Engineer: The target is the putative bacterial HTH-type transcriptional regulator YybR: MDDNLSLFGKCPVTTAQKVISGKWAIVIFYNLYSGTKRFGELQKLIPGITQAMLTSQLRSLEGYGLINRVVYPEVPPKVEYSLTEIGNKFIPVLKSLENWGSEYISYIKSEKK

The starting nanobody, numbered sequentially, is: QVQLQESGGGLVQAGGSLRLSCAASGSTSSILTMGWYRQAPGKEREQVAGINDYDFTYYADSVKGRFTISRDNDTVYLQMNSLKPEDTAVYYCAAEAVSRRNPRRTERYWGQGTQVTVSS

Co-folded model of the target and the binder:
Amino acid sequence: MDDNLSLFGKCPVTTAQKVISGKWAIVIFYNLYSGTKRFGELQKLIPGITQAMLTSQLRSLEGYGLINRVVYPEVPPKVEYSLTEIGNKFIPVLKSLENWGSEYISYIKSEKK
Amino acid sequence: QVQLQESGGGLVQAGGSLRLSCAASGSTSSILTMGWYRQAPGKEREQVAGINDYDFTYYADSVKGRFTISRDNDTVYLQMNSLKPEDTAVYYCAAEAVSRRNPRRTERYWGQGTQVTVSS
Repeated sequence: MDDNLSLFGKCPVTTAQKVISGKWAIVIFYNLYSGTKRFGELQKLIPGITQAMLTSQLRSLEGYGLINRVVYPEVPPKVEYSLTEIGNKFIPVLKSLENWGSEYISYIKSEKK
Repeated sequence: QVQLQESGGGLVQAGGSLRLSCAASGSTSSILTMGWYRQAPGKEREQVAGINDYDFTYYADSVKGRFTISRDNDTVYLQMNSLKPEDTAVYYCAAEAVSRRNPRRTERYWGQGTQVTVSS
């Protein structure tokens, strides 16, 4: 962990911004709030994400303790992702963002007329 | 540490309705999500519906508008209306709960499955 994080960690908003700052972090949460997903499922549910980017984003969220990664010893191995308890507490924030996003989409549509 | 008991499956005519129930017991305060999955012969198990501990719901596109998930305490229901032959599958209740051994992790628990058969 970078020592600079401890300074920002004292401001809750700055801390929240840091942990969800990845380009795809919020969208990954959106696809996990209903339960466990496999890597391939997440990639199909998130248009435009590359395998490399999904891997990177999942590692970051796992490193912050926000998601679980479970490997089942099958052939080929099955890898599944789910929210941790603290990751799950983001769900009300996610739903508020979704609501605001809908309002913003309506606003943008009215500006183009 | 979480046990799931399913009920309500059976045979029904196309267009009919069934209501599945799943009662959770054990360490139920640790449950973060509950939901229903289904597995048709030769297919992989797929999530049909889910409900989290904030009561936000999820539905697969194939069942939206026909299926409704709800929760009463530690019991989750799946109301299945306008059933089609392609809904025929074994339906499994699932719960995801905080691990007692490692509270930074979650564990998934399955019910035994209940057969739903929709005849034309």

Analyst: All structures and outcomes here are computed, not measured.

Engineer: In the binder's CDR2, Asn52 touches target Ile91, and Phe56 touches Ile91 and Lys95. Give me a call on p.Asn52Asp + p.Phe56Pro: keep, cut, or indifferent?

Analyst: Cut; predicted binding worsens sharply, and no reliable pose emerges. Charge beside a hydrophobic residue or proline's backbone constraint could be responsible.

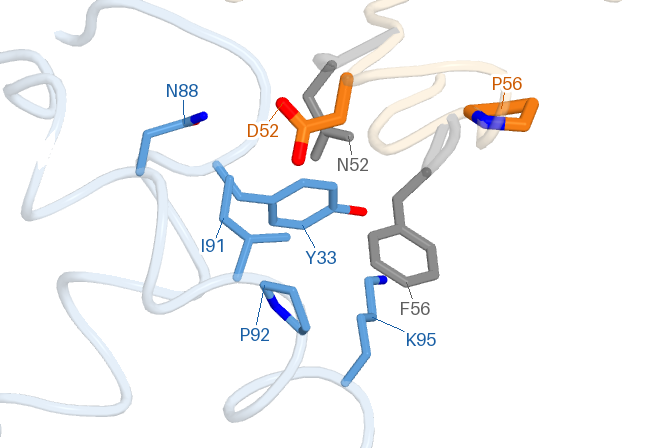
Mutations p.Asn52Asp + p.Phe56Pro overlaid on the earlier pose near target Ile91 and Lys95, with old side chains gray, new ones orange and target residues blue. The close-ups each come from a single predicted structure, whose polar contacts are dashed; only those that persist from model to model count as bonds in the text.

Engineer: CDR2's Tyr54 rests against target Asn88, Lys89, Ile91 and Pro92. Does binding survive p.Tyr54Trp intact?

Analyst: No, it weakens greatly in the prediction, leaving the placement uncertain. The larger ring may not fit against this helix.

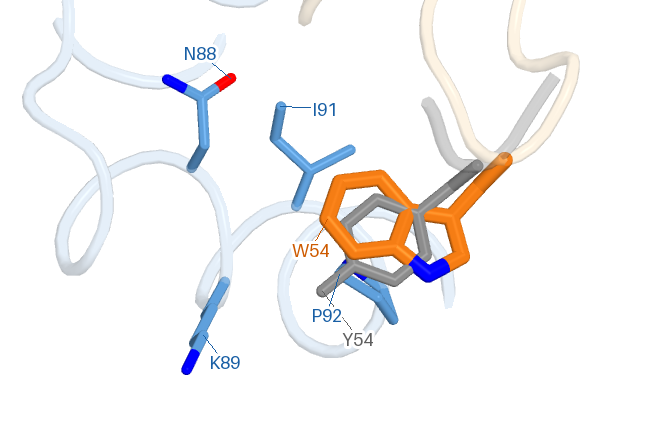
Mutation p.Tyr54Trp beside target Asn88, Lys89, Ile91 and Pro92.

Engineer: CDR1's Leu32 touches target Asn88, and binder Phe56 touches target Ile91 and Lys95. Is binding diminished in the p.Leu32Met + p.Phe56Met mutant?

Analyst: No; predicted binding is enhanced, and this becomes the working design. Both methionines retain those contacts, and Met56 adds target Tyr33, though binder Asn52 leaves Ile91. A flexible hydrophobic chain may fit better, but neither mutation is isolated.

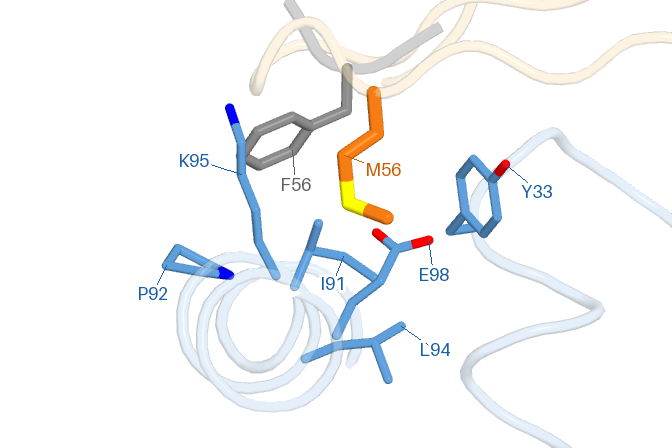
Mutation p.Phe56Met among target Tyr33, Ile91 and Lys95.

Engineer: Binder Met56 now touches target Tyr33, to which binder Thr57's backbone hydrogen-bonds. Your call on p.Met56Tyr + p.Thr57Trp?

Analyst: Cut; modelled binding is far worse, with no dependable pose. Two adjacent aromatics may crowd the site.

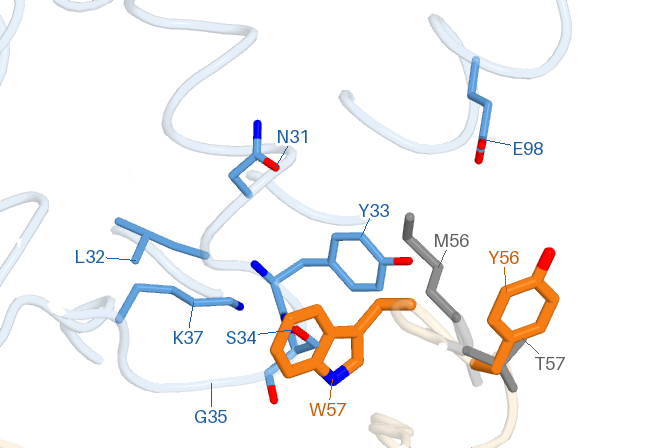
Mutations p.Met56Tyr + p.Thr57Trp on the earlier pose near target Tyr33 and Ser34.

Engineer: CDR3's Arg108 touches target Thr36 and forms a salt bridge with Glu80, while binder Met56 meets target Tyr33, Ile91 and Lys95. Does binding survive p.Met56Asp + p.Arg108Thr?

Analyst: No, predicted binding falls steeply, without a convincing complex. Losing hydrophobic packing, the charge pair or both could explain it.

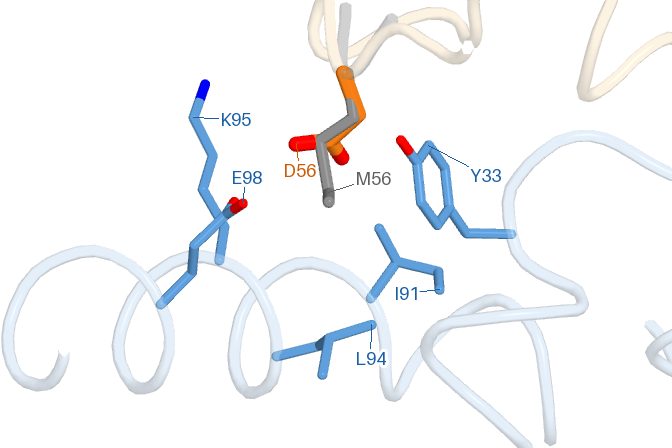
Mutation p.Met56Asp on the earlier pose near target Tyr33, Ile91 and Lys95.

Engineer: In CDR3, Arg105 grazes target Asn68 and Val70, and Arg108 pairs with target Glu80. Is binding diminished with p.Arg105His + p.Arg108His?

Analyst: Yes, greatly in the prediction, and the pose is unresolved. Histidine, shorter and mostly neutral, probably cannot replace the salt bridge.

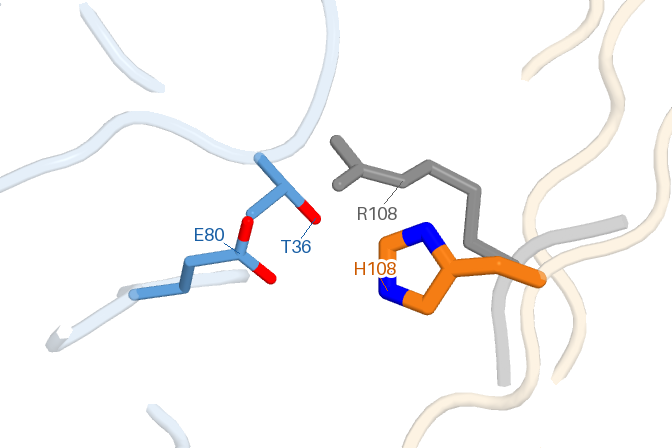
Mutation p.Arg108His beside target Thr36 and Glu80.

Engineer: CDR2's Tyr58 lies against target Tyr33 and Ser34. Keep, cut, or indifferent on p.Tyr58Phe?

Analyst: Indifferent; computed binding is flat, so tyrosine stays. Phenylalanine makes the same contacts, suggesting the hydroxyl adds little.

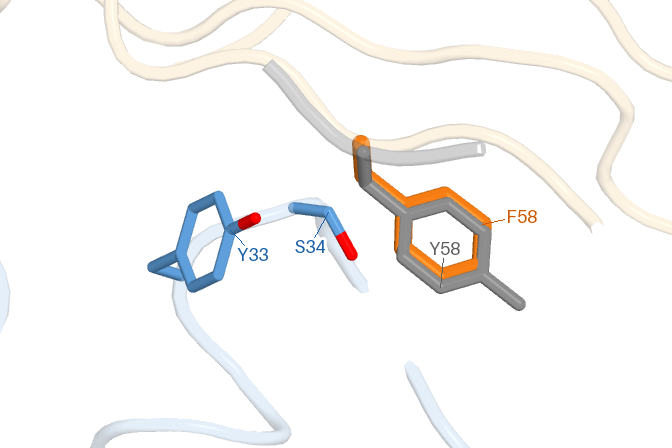
Mutation p.Tyr58Phe beside target Tyr33 and Ser34.

Engineer: Does binding survive replacing that same ring through p.Tyr58Arg?

Analyst: Yes, and it is predicted to improve, so Arg58 joins the working design. It hydrogen-bonds to target Asn31 and the Tyr30 backbone while touching Asn31 and Tyr33. Its long chain apparently reaches polar partners that both rings miss.

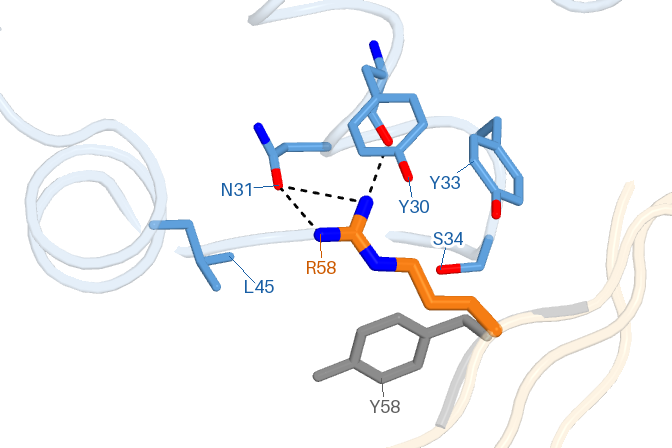
Mutation p.Tyr58Arg among target Tyr30, Asn31 and Tyr33.

Engineer: Binder Thr57's backbone bonds to target Tyr33, while CDR3's Ser99 has no consistent partner. Is binding diminished with p.Thr57Ile + p.Ser99Asn?

Analyst: No, predicted binding is about level, and neither is adopted. The backbone bond persists and Asn99 stays unengaged. Elsewhere, gains such as binder Asn52 bonding to target Tyr33 may offset binder Thr106's lost bond to target Asn68.

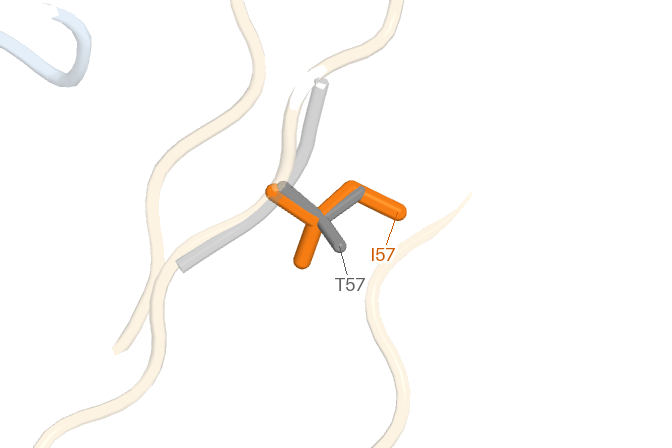
Mutation p.Thr57Ile, with no target residue near enough to draw.

Engineer: CDR3's Thr106 hydrogen-bonds to target Asn68 and the Leu83 backbone, and binder Arg108 pairs with target Glu80. Your call on p.Thr106Val + p.Arg108Asp?

Analyst: Cut; expected binding is far weaker, with no trustworthy pose. Valine lacks the hydroxyl, and aspartate may repel Glu80.

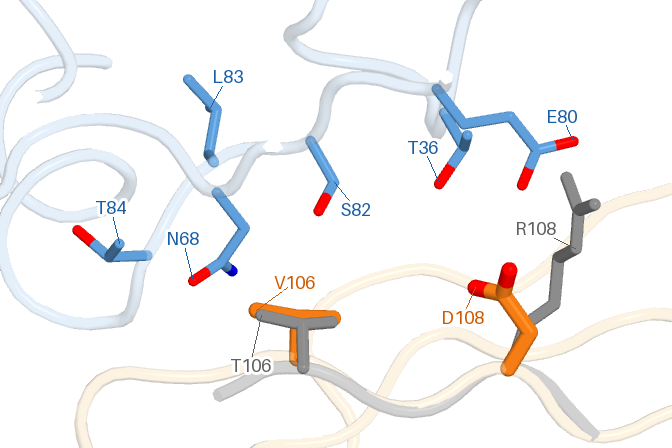
Mutations p.Thr106Val + p.Arg108Asp on the earlier pose near target Asn68 and Glu80.

Engineer: Binder Thr57 has its backbone bond to target Tyr33, and CDR3's Val98 touches target Glu85. Does binding survive p.Thr57Pro + p.Val98Ala?

Analyst: Yes, modelled binding improves, and both enter the working design. Those contacts persist, binder Asn52 gains target Tyr33, and binder Thr106 trades its bond to target Asn68 for packing against Asn68 and Ser82. Proline may stiffen the loop usefully, but the credit cannot be divided.

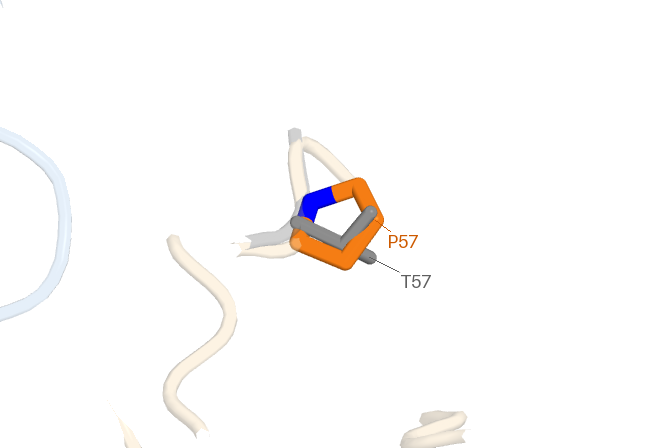
Mutation p.Thr57Pro, with no target residue within drawing range.

Engineer: Binder Tyr54 covers target Asn88, Ile91 and Pro92, while binder Arg58 engages target Tyr30, Asn31 and Tyr33. Is binding diminished with p.Tyr54Ile + p.Arg58Thr?

Analyst: Yes, severely in the prediction, which finds no credible placement. These shorter, branched residues probably lack the reach.

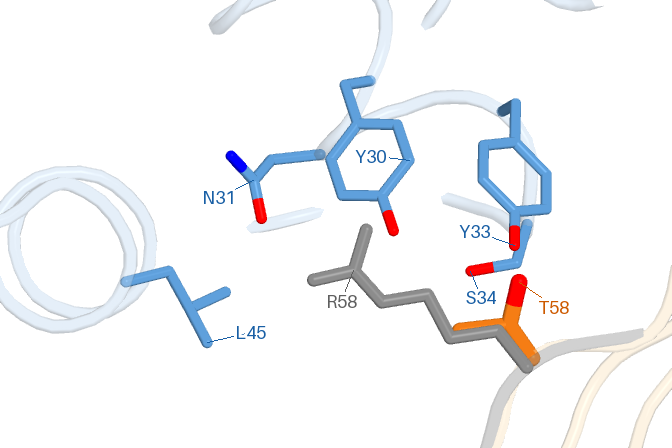
Mutation p.Arg58Thr on the earlier pose near target Tyr30, Asn31 and Tyr33.

Engineer: CDR1's Thr33 touches target Ser34, and binder Met56 spans target Tyr33, Ile91 and Lys95. Give me a call on p.Thr33Gln + p.Met56Ser.

Analyst: Cut; computed binding drops sharply, and the pose is uncertain. Serine may leave that patch uncovered, or glutamine may crowd the target loop.

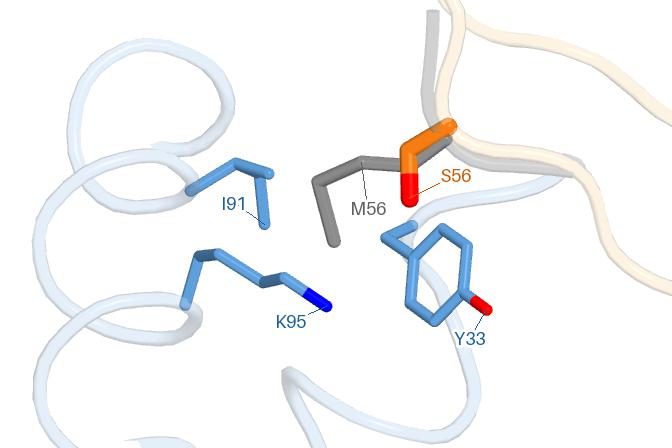
Mutation p.Met56Ser on the earlier pose near target Tyr33, Ile91 and Lys95.

Engineer: Binder Pro57 bonds through its backbone to target Tyr33, and binder Arg58 bonds to target Tyr30 and Asn31. Does binding survive p.Pro57Ile + p.Arg58Phe intact?

Analyst: No, it is predicted to weaken. Ile57 keeps the backbone bond, but Phe58 only rests against target Tyr33 and Ser34. Losing arginine's hydrogen bonds is a likely cost, and losing proline may contribute.

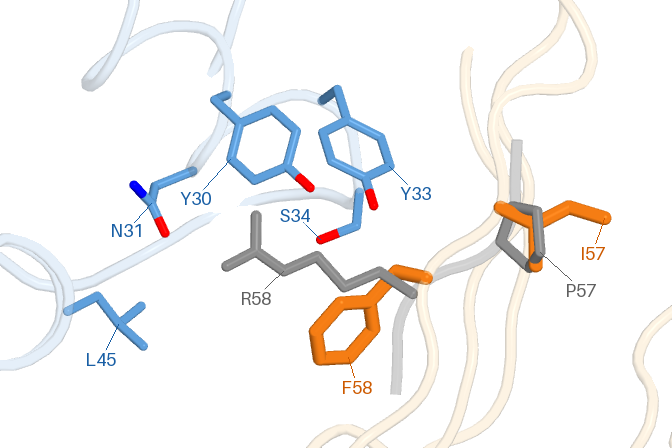
Mutations p.Pro57Ile + p.Arg58Phe near target Tyr30, Asn31, Tyr33 and Ser34.

Engineer: Binder Met32 now touches target Thr84, Glu85 and Asn88, and binder Met56 still meets target Tyr33, Ile91 and Lys95. Is binding diminished with p.Met32Tyr + p.Met56Ile?

Analyst: Yes, modelled binding is greatly diminished. Tyr32 adds a hydrogen bond to target Glu85's backbone, but Ile56 misses Ile91, and binder Asp53 and Ala98 lose target Asn88 and Glu85, respectively. One new bond apparently cannot repay the disturbed fit.

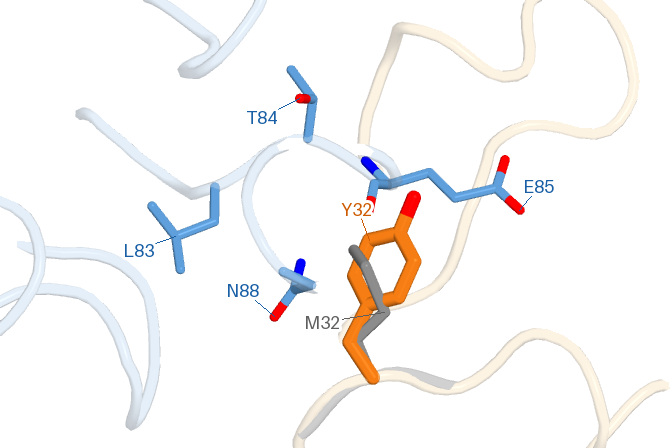
Mutation p.Met32Tyr beside target Thr84, Glu85 and Asn88.

Engineer: CDR3's Glu96 touches target Gly35 and hydrogen-bonds to Thr36's backbone and side chain. Binder Thr106 contacts target Asn68, Ser82 and Leu83. Your call on p.Glu96Asn + p.Thr106Leu?

Analyst: Cut; predicted binding is much worse. Asn96 keeps only the bond to Thr36's side chain, and Leu106 merely brushes its neighbours. Asparagine may be too short, and leucine too bulky to settle.

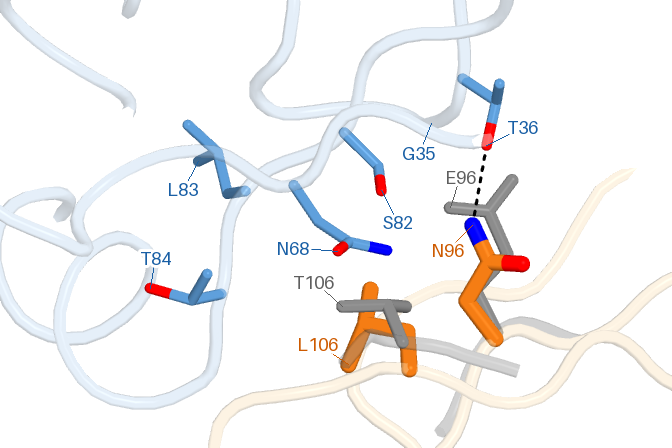
Mutations p.Glu96Asn + p.Thr106Leu near target Gly35, Thr36, Asn68 and Ser82.

Engineer: Back to the binder's methionines, 32 against target Thr84, Glu85 and Asn88, and 56 against Tyr33, Ile91 and Lys95. Does binding survive p.Met32Gln + p.Met56Val?

Analyst: No, expected binding weakens greatly, with no reliable complex. Glutamine's polarity or valine's short reach could undermine the packing.

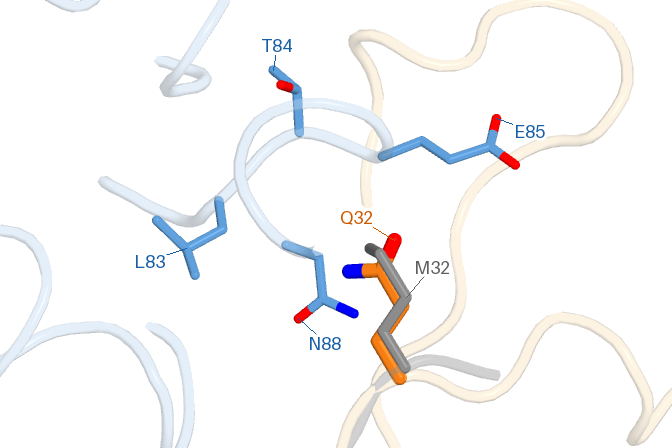
Mutation p.Met32Gln beside target Thr84, Glu85 and Asn88.

Engineer: Binder Thr106 touches target Asn68 and Ser82 and bonds to Leu83's backbone. Is binding diminished with p.Thr106Val alone?

Analyst: No, it is essentially unchanged in the prediction, and threonine stays. Valine retains only Asn68, so the hydroxyl seems dispensable. That implicates p.Arg108Asp in the earlier pairing, although the background differs.

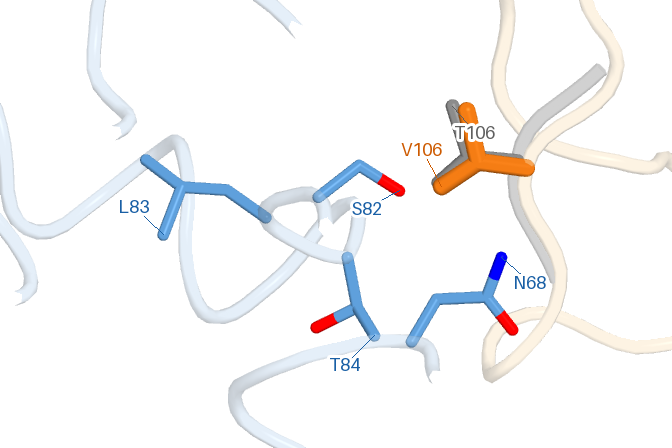
Mutation p.Thr106Val beside target Asn68, Ser82 and Leu83.

Engineer: Binder Asn52 and Met56 both touch target Tyr33. Keep, cut, or indifferent on p.Asn52Tyr + p.Met56Tyr?

Analyst: Cut; computed binding is far poorer, without a convincing pose. Two added rings may overfill this space.

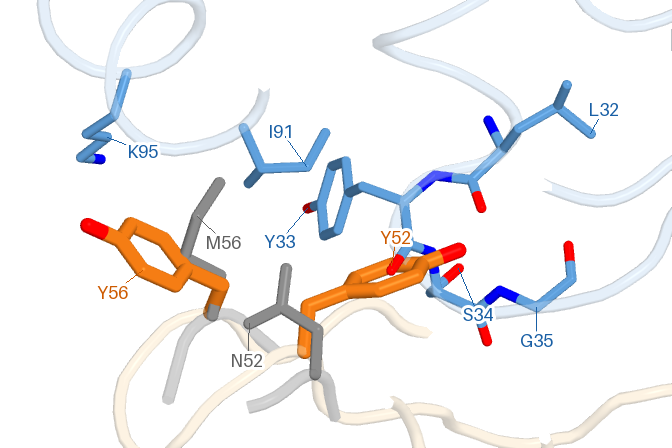
Mutations p.Asn52Tyr + p.Met56Tyr on the earlier pose near target Tyr33 and Ile91.

Engineer: Which design comes out best?

Analyst: The one carrying p.Leu32Met + p.Phe56Met + p.Thr57Pro + p.Tyr58Arg + p.Val98Ala. It is predicted to bind far better than the start, with moderate confidence in its interface: QVQLQESGGGLVQAGGSLRLSCAASGSTSSIMTMGWYRQAPGKEREQVAGINDYDMPRYADSVKGRFTISRDNDTVYLQMNSLKPEDTAVYYCAAEAASRRNPRRTERYWGQGTQVTVSS

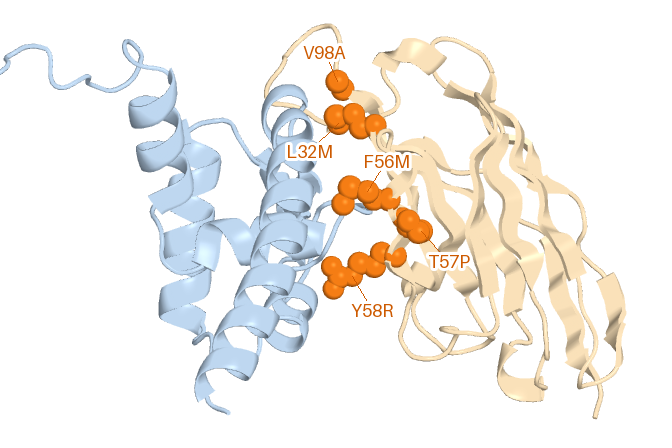
The final complex, with the target pale blue, the binder pale orange and changed side chains as orange spheres.

Engineer: What does this target want from a binder?

Analyst: In CDR2, the predictions favor tyrosine at 54 against the target helix around Ile91, flexible hydrophobic methionine at 56, and arginine at 58 reaching target Tyr30 and Asn31. Position 57 bonds through its backbone and accepts proline. Binder Met32 and Met56 are supported only as a pair, as are Pro57 and Ala98.

In CDR3, they favor Glu96 bonding to target Thr36 and Arg108 pairing with target Glu80, with compact threonine or valine at 106. Framework Glu44 pairs with target Arg38, and framework Gln47 bonds to target Ser34 and Lys37, though no mutant tests either.

They disfavor tryptophan at 54. On the less certain evidence of double mutants, they also disfavor short, branched, polar or tyrosine replacements at 56, shortening 96, and removing the positive charge at 108.